Student: How does a nanobody hold a surface where acidic, basic and nonpolar side chains lie side by side, spread over strands and loops? That is the problem at this site on a YbgC/FadM family acyl-CoA thioesterase from Eubacteriales.

The target is: MEIKPYLRRPQFYETDGMSIIWHGNYVRWMEEARTDFMDQLGFPYSRAVEAGIDFALTDISCKYRAMTRFGEELAITVFIRRLSPAKLELGYEMREASTGELKAEGTSGHFFYDRAKGRPVALKKALPEVYRLLEALTTPD

The starting nanobody is: QLQLVESGGGLVQAGGSMRLSCAASRNIIPRDMGWHRQAPGKQRELVAKIFGNVTVYADSVKGRFTISRDNTKNTVYLQMNSLKVEDTAVYYCAARLPRTSRDYWGQGTQVTVSS

Structure prediction before any mutation:
């Protein structure tokens, strides 16, 4: 299975009024790319919601490498940095789609929350199908 | 560790064509692969990169060079057409592993375009 980058065209309202993208939007774009990533795996977040399992965010980071301007398009690659039965860490690379220039890099950490029980749960136990899909992407090359 | 093995370089006349290949040495399927080049006295520059279904090219090679990837062989190719003397450089294969941001580089292959 090959995961395709998420393509995103910044909108004018996402600029600082001077055609440069306001830095807070990169966090939103990471969430969009993460949603797209789960869709590509065949497990959209709506299925997790139906199962009563939240993908909870523990931390998120973004390192800014170059400015993104209105009129550019980003290709955002999502990859798994670390997977365990109870935790998921994702990485993000945000490149200008026509040149490949790295604009930003990010990470996010996640745990899984059983809404009915009101407590954390191991993903491997709660949603074993999802865990297997993620594990297949982390198999050593 | 991942090893990248380049092949296909050499001497070619201007206007000619050449195909470079770069194979990853193990069961490691890189997240992206690409080509950079370094001419004497210049800094290494991106020539082409492929990641997922996205390809990118340096302006100086657009329309003349084509990058492609054979997923079954973990191999990336660079087809270079309409070669110019300015394309003379050492060409390096580069890749990133699926779980890291670390770049891996091949040893380089010389491409010399004569007039």
């Amino acid at each position: 299975m090959e995961i395709k980058p998420y393509l995103r065209r910044p909108q004018f309202y996402e600029t600082d009024g001077m055609s440069i993208i306001w830095h807070g939007n990169y966090v939103r774009w990471m969430e969009e790319a993460r949603t797209d990533f789960m869709d590509q795996l065949g497990f959209p977040y709506s299925r997790a919601v139906e199962a009563g399992i939240d993908f909870a965010l523990t931390d998120i980071s973004c390192k800014y490498r170059a400015m993104t301007r209105f009129g550019e398009e980003l290709a955002i690659t999502v990859f798994i940095r670390r997977l365990s039965p109870a935790k998921l860490e994702l990485g993000y690379e945000m490149r200008e789609a026509s040149t490949g220039e790295l604009k930003a890099e990010g990470t996010s950490g996640h745990f899984f929350y059983d809404r009915a029980k009101g407590r954390p749960v191991a993903l491997k136990k709660a949603l074993p199908e999802v865990y297997r899909l993620l594990e297949a992407l982390t198999t050593p090359d | 560790q991942l090893q990248l093995v380049e092949s296909g370089g050499g001497l070619v006349q201007a206007g000619g064509s050449m195909r470079l290949s770069c194979a990853a040495s193990r069961n490691i399927i890189p997240r992206d692969m690409g080509w950079h080049r370094q001419a004497p006295g210049k800094q290494r520059e991106l020539v082409a990169k492929i990641f997922g279904n996205v390809t990118v090219y340096a302006d100086s090679v657009k329309g003349r060079f084509t990058i492609s990837r054979d997923n079954t062989k973990n191999t990336v190719y660079l087809q270079m057409n309409s070669l110019k003397v300015e394309d003379t450089a050492v060409y390096y294969c580069a890749a990133r592993l699926p779980r890291t941001s670390r770049d891996y580089w091949g040893q380089g292959t010389q491409v010399t375009v004569s007039s």

Tutor: A charge that suits one neighbor there may repel the next, so placement matters. All structures and effects here come from computed models and their interface scores, not from experiment. Each step is compared with the reference, the best design so far. Numbering is sequential along each chain and follows no antibody scheme.

Student: What does Pro30Asn do in the binder's CDR1?

Tutor: The starting design has no reliable pose, so the proline's contacts are unknown. The replacement is predicted to be beneficial and gives the new reference. Asn30 hydrogen-bonds to the backbone of target Met1 and Ile3. Its amide offers a donor that proline lacks, which plausibly helps anchor the target's N-terminus.

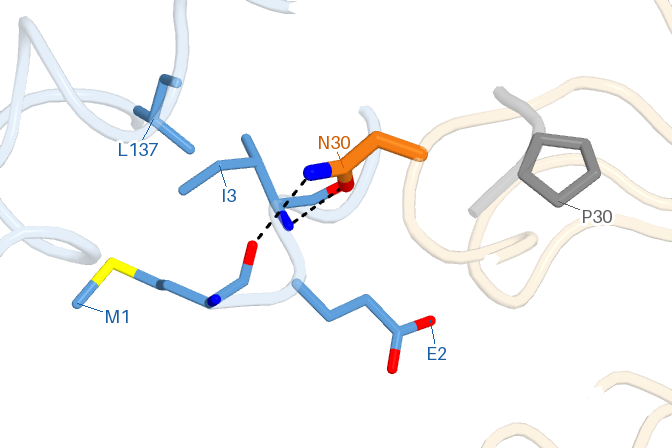
Pro30Asn, with the old binder laid onto the new pose, shows the old side chain in gray, the new in orange, and target Met1, Glu2, Ile3 and Leu137 in blue. Here and below, any dashes link polar atoms that lie close in one sampled model; the text counts only contacts that most of the models share.

Student: What about Arg31Tyr in CDR1 together with Thr100Glu, Arg102Lys and Tyr104Ser in CDR3?

Tutor: Beforehand, Arg31 grazes target Thr139, Thr100 has no lasting partner, Arg102 brushes target Asp141, and Tyr104 hydrogen-bonds to that aspartate. The combination is superior by the score, and all four carry forward. Tyr31 grazes target Pro140, while the other three make no persistent contact. Elsewhere, binder Asp32 gains a salt bridge with target Arg95, and binder Arg99 a hydrogen bond to the backbone of target Thr138. Binder Val54 and Asn71 lose their respective contacts with target Pro5 and Glu2. The benefit may come from this rearrangement, but no single replacement can be credited.

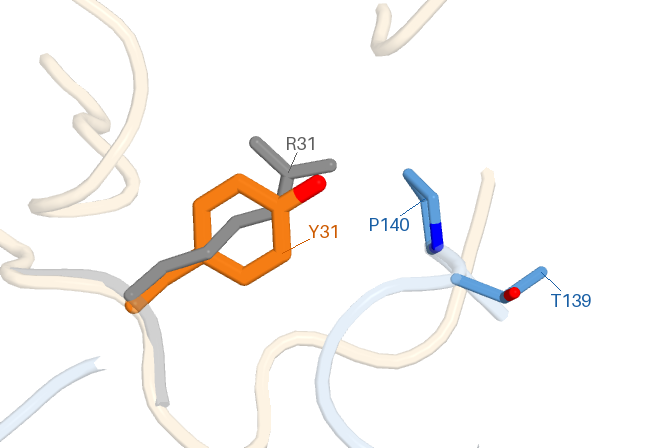
Arg31Tyr is shown with target Thr139 and Pro140.

Student: And Glu100Pro in CDR3?

Tutor: Glu100 has no regular partner on the target, yet predicted binding is much weaker with proline, and the nanobody can no longer be placed reliably. Contacts don't explain this. Proline restricts the backbone and may distort the loop.

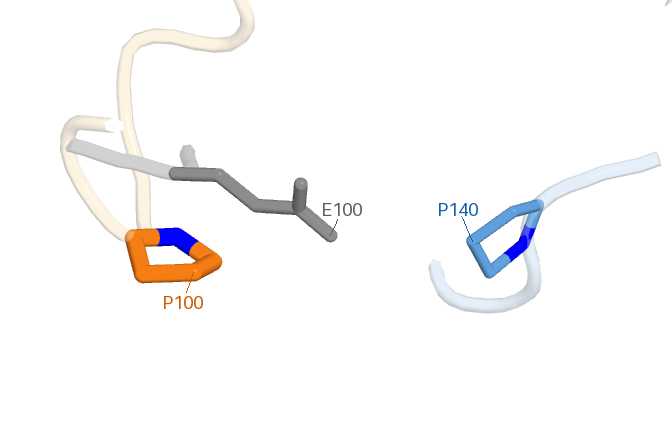
Glu100Pro is laid onto the earlier pose beside target Pro140.

Student: How does Gly52Tyr fare in CDR2?

Tutor: Gly52 lightly touches target Glu2 and Pro5. Tyrosine is predicted to be strongly deleterious, leaving no dependable pose. There may be no room for a ring, or the loop may need glycine's backbone freedom.

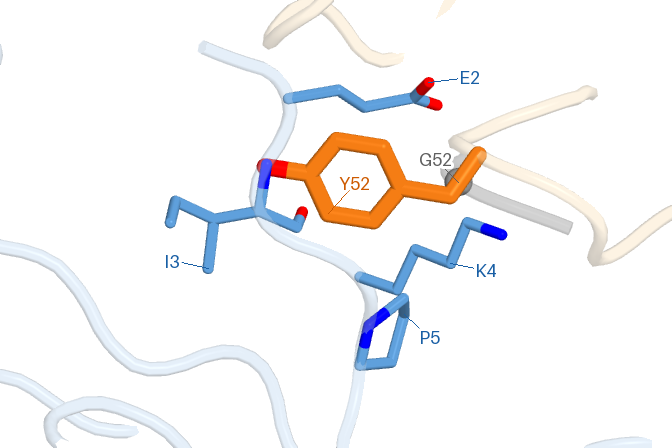
Gly52Tyr is overlaid on the earlier pose with target Glu2, Ile3, Lys4 and Pro5.

Student: Next door, what happens with Phe51Asp?

Tutor: Phe51 rests against target Pro5, Ala75 and Arg95. The variant is far inferior by the score, and its placement is uncertain. Aspartate could in principle pair with the arginine, but it probably cannot replace a ring that covers nonpolar surface, and burying a charge is costly.

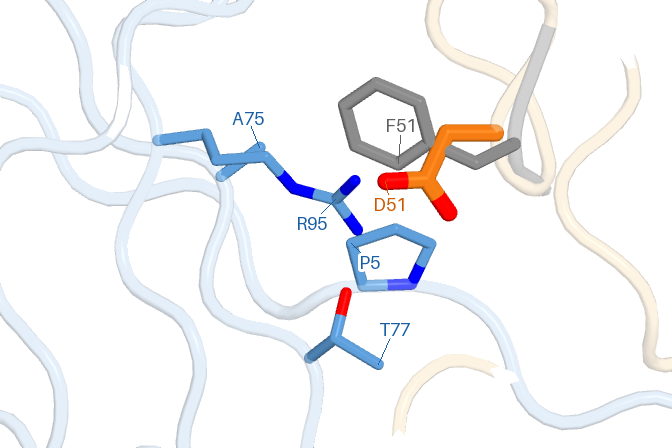
Phe51Asp appears on the earlier pose with target Pro5, Ala75, Thr77 and Arg95.

Student: And Phe51Val?

Tutor: The same ring contacts are at stake, and predicted binding is again much weaker, with no convincing pose. Valine is nonpolar but short, so the two variants suggest that this patch needs reach or a flat aromatic face as well as hydrophobicity.

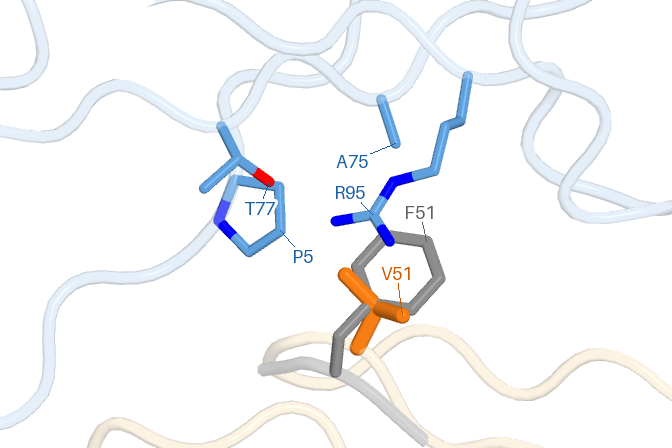
Phe51Val is set on the earlier pose against target Pro5, Ala75, Thr77 and Arg95.

Student: What does the charge reversal Lys49Asp do in CDR2?

Tutor: Lys49 lies near target Arg95, another positive charge. Reversal is predicted to be highly deleterious, and no clear pose emerges. That contact would suggest the opposite result. Perhaps the lysine supports the nanobody's own loops.

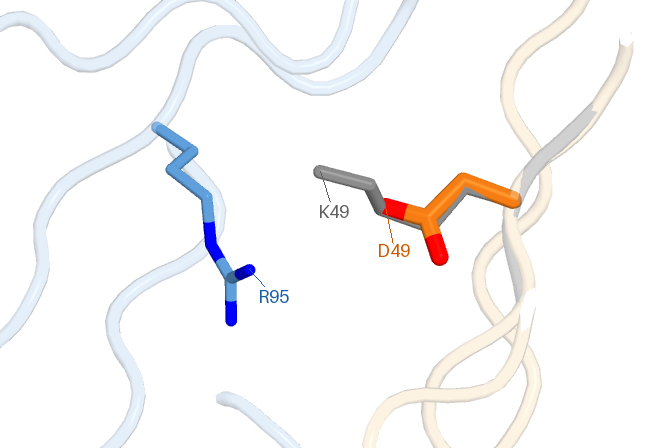
Lys49Asp is laid onto the earlier pose near target Arg95.

Student: Suppose Tyr31Phe, Phe51Gly, Tyr57Leu and Arg99Tyr come together, across all three CDRs?

Tutor: Tyr31 and Tyr57 skim target Pro140 and Ser98, respectively, and Phe51 covers its patch. Arg99 lies against target Phe79 and Thr138, hydrogen-bonding to the latter's backbone. By the score, this set is far inferior, and it has no trustworthy pose. Losing the Phe51 ring is a likely contributor, given the single replacements there, but the effects cannot be separated.

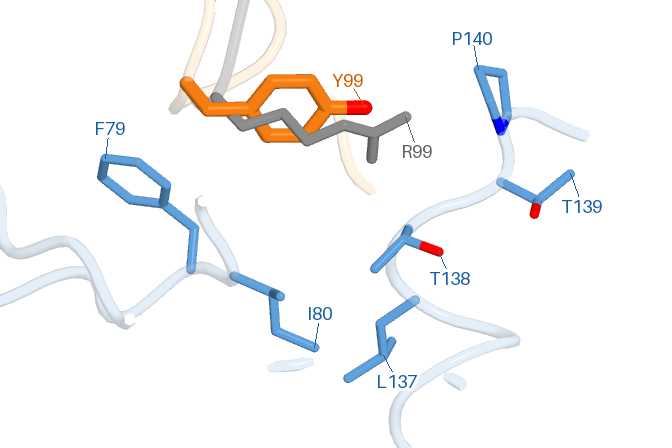
Arg99Tyr is overlaid on the earlier pose near target Phe79, Ile80, Thr138 and Thr139.

Student: What about Arg96Gln alone, in CDR3?

Tutor: Arg96 forms a salt bridge with target Glu93 while sitting close to target Arg95. Glutamine makes predicted binding much weaker and leaves the pose unresolved. The salt bridge seems to be worth more than any relief from the neighboring positive charge.

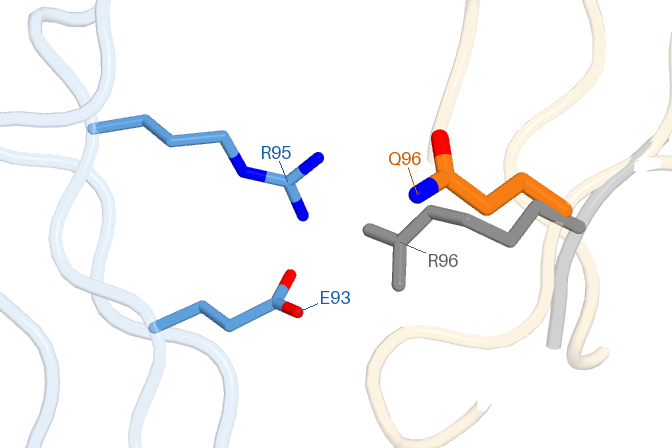
Arg96Gln appears on the earlier pose with target Glu93 and Arg95.

Student: How do Asn27Ser, Tyr31Ile, Phe51Gly and Arg96Lys do as a group?

Tutor: In CDR1, Asn27 meets target Asp141 through packing and a backbone hydrogen bond. Tyr31 grazes target Pro140, Phe51 covers the patch around target Pro5, and Arg96 pairs with target Glu93. The group is predicted to be severely deleterious, with no reliable placement. Lysine keeps the charge, but with the ring also gone, this step cannot tell us whether it could stand in for arginine.

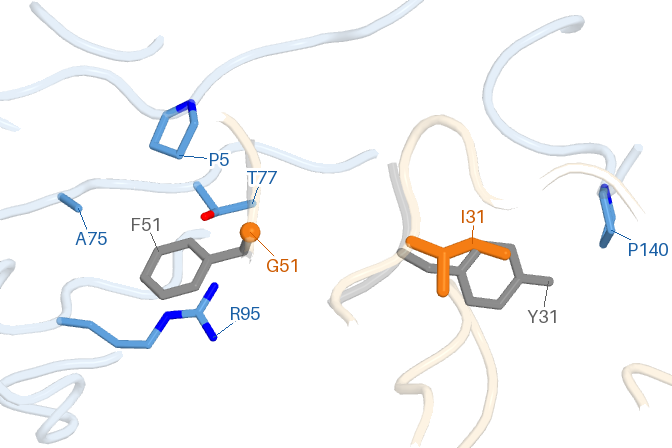
Phe51Gly and Tyr31Ile are set on the earlier pose with target Pro5, Ala75, Arg95 and Pro140.

Student: What follows from Val56Ile in CDR2?

Tutor: Val56 nestles against the target loop of Ser98, Thr99 and Gly100. Isoleucine is far inferior by the score and yields no settled pose. It adds only a methylene group, so the fit may be very tight.

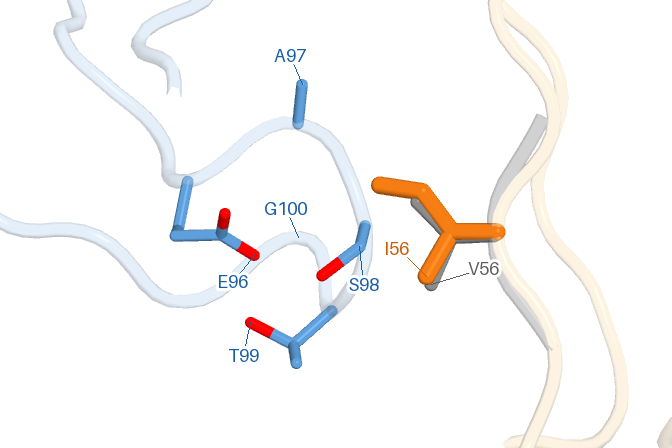
Val56Ile is laid onto the earlier pose by target Ala97, Ser98, Thr99 and Gly100.

Student: And Val56Gln?

Tutor: Starting from the same valine on that loop, predicted binding is much weaker here too, and the pose is indeterminate. Glutamine is polar and isoleucine is not, but both are larger than valine, which points to size as the shared problem.

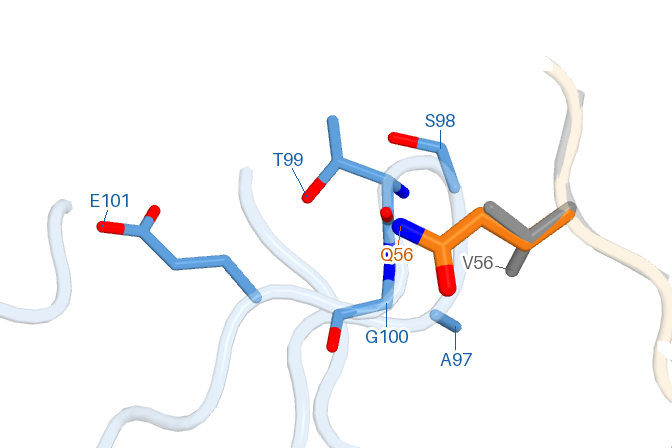
Val56Gln is overlaid on the earlier pose by target Ser98, Thr99, Gly100 and Glu101.

Student: What does Ser101Lys do in CDR3?

Tutor: Ser101 makes no sustained contact with the target. Predicted binding is stronger with lysine, so this variant becomes the reference. Lys101 has no steady partner in this model either, leaving the gain unexplained by contacts. A longer-range electrostatic effect is possible.

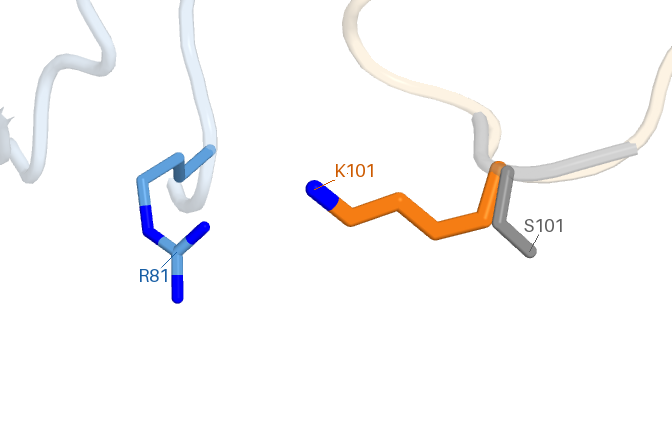
Ser101Lys is shown with target Arg81.

Student: And Lys102Arg beside it?

Tutor: Lys102 has no consistent target contact. The replacement is predicted to be neutral, and the reference keeps lysine. Arg102 is likewise unengaged, while packing against target Asp141 passes from binder Asn27 to binder Arg26. Keeping the same charge at a free position apparently matters little.

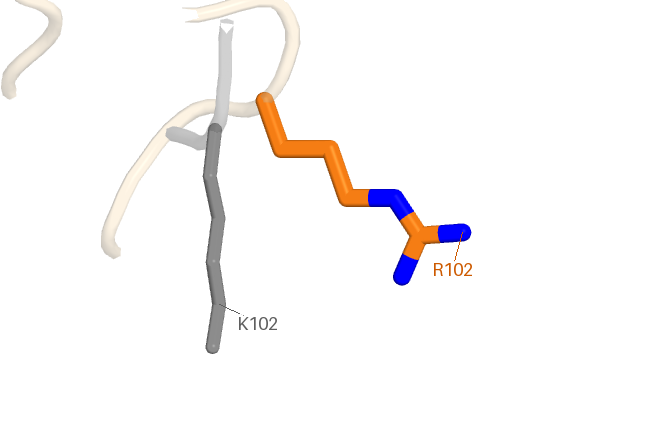
Lys102Arg is shown with no target residue close enough to draw.

Student: What about Asp32Ser, Asn53Asp, Arg96Asn and Arg99Tyr together?

Tutor: Asp32 in CDR1 pairs with target Arg95 and Arg96 with target Glu93, each also near the other's like-charged partner. Asn53 in CDR2 brushes target Lys4 and Pro5, and Arg99 leans on target Phe79. The result is far inferior by the score, with no credible pose. Removing the complementary charges is a plausible cause, though this step does not isolate it.

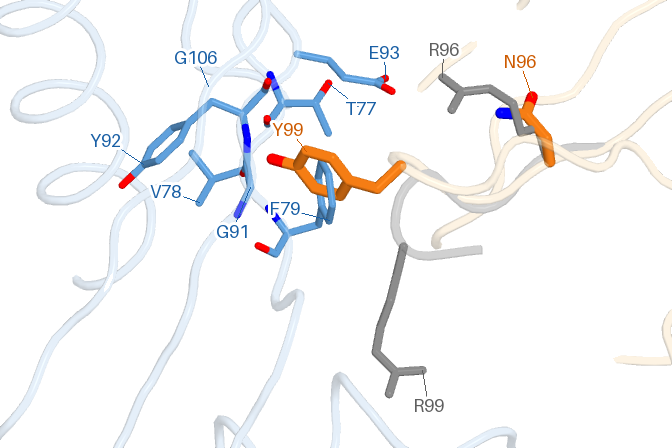
Arg99Tyr and Arg96Asn appear on the earlier pose near target Thr77, Phe79 and Glu93.

Student: How does Ile29Val in CDR1 compare?

Tutor: Ile29 sits against target Glu2. Predicted binding is essentially unchanged, so isoleucine stays. Valine keeps the same contact, suggesting that the extra carbon adds little here.

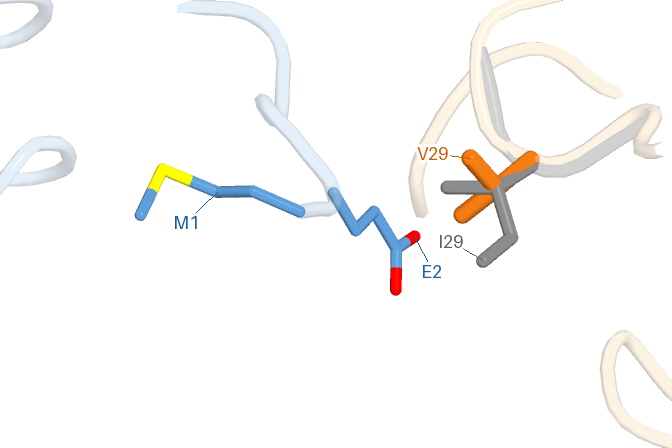
Ile29Val is shown with target Met1 and Glu2.

Student: And Asn53Asp combined with Arg96Tyr, Lys102Arg and Ser104Tyr?

Tutor: Asn53 skims target Lys4 and Pro5, Arg96 bridges to target Glu93, and the other two have no stable target contacts. This combination is predicted to be strongly deleterious and cannot be placed with confidence. That fits a loss of the salt bridge, as with Arg96Gln, although the other replacements may contribute.

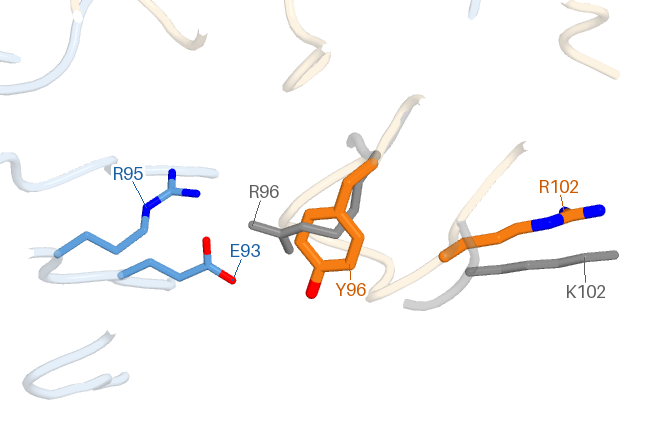
Arg96Tyr and Lys102Arg are laid onto the earlier pose with target Glu93 and Arg95.

Student: What does Glu100Thr, a return to the starting residue, do in CDR3?

Tutor: Glu100 still lacks a steady partner. Threonine is superior by the score and enters the reference. It lightly touches target Asp141, so removing a negative charge near that aspartate may help. Binder Asn30 trades its hydrogen bonds to target Met1 and Ile3 for bonds to target Thr139 and the backbone of Leu137. Binder Ile29 gains packing with target Met1, while binder Asn27 stops packing against target Asp141.

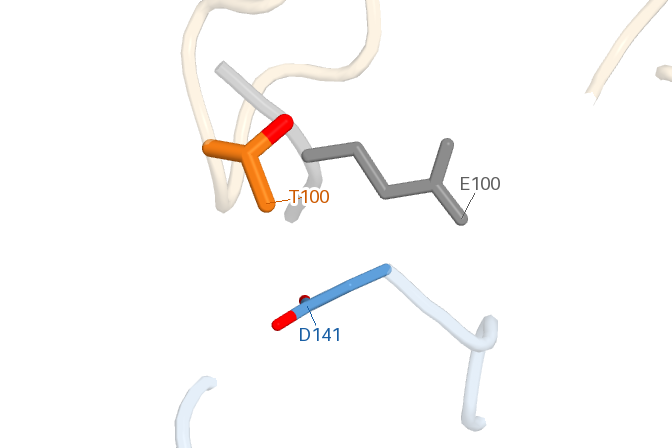
Glu100Thr is shown with target Asp141.

Student: Which design is best overall?

Tutor: The current reference, whose predicted binding is far stronger than the start's and whose interface is modelled with confidence. It carries Pro30Asn, Arg31Tyr, Ser101Lys, Arg102Lys and Tyr104Ser.

Its sequence is: QLQLVESGGGLVQAGGSMRLSCAASRNIINYDMGWHRQAPGKQRELVAKIFGNVTVYADSVKGRFTISRDNTKNTVYLQMNSLKVEDTAVYYCAARLPRTKKDSWGQGTQVTVSS

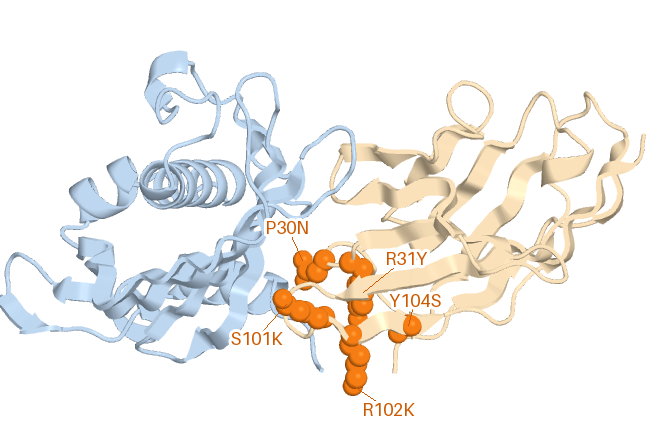
The whole final complex shows the target in pale blue, the binder in pale orange, and side chains that differ from the start as orange spheres.

Student: So what does this target want from a binder?

Tutor: The predictions favor an aromatic ring at binder position 51 over target Pro5, Ala75 and Arg95, and a compact valine at 56 against target Thr99. They also favor matched charges, with binder Arg96 facing target Glu93 and binder Asp32 facing target Arg95, though only Arg96 is tested alone. Position 30 suits a hydrogen-bonding side chain such as asparagine.

Other contacts rest mainly on the final model. Binder Arg99 lies against target Phe79 and Arg81 and pairs with target Asp141. Binder Lys101 now forms a salt bridge with target Glu105, despite target Arg65 nearby, and the binder's framework residues Arg69 and Asn71 hold target Glu2.

On the binder, the predictions argue against shrinking Phe51, enlarging Gly52 or Val56, neutralizing Arg96 or reversing the charge of Lys49. At position 100, they prefer threonine to glutamate and strongly disfavor proline.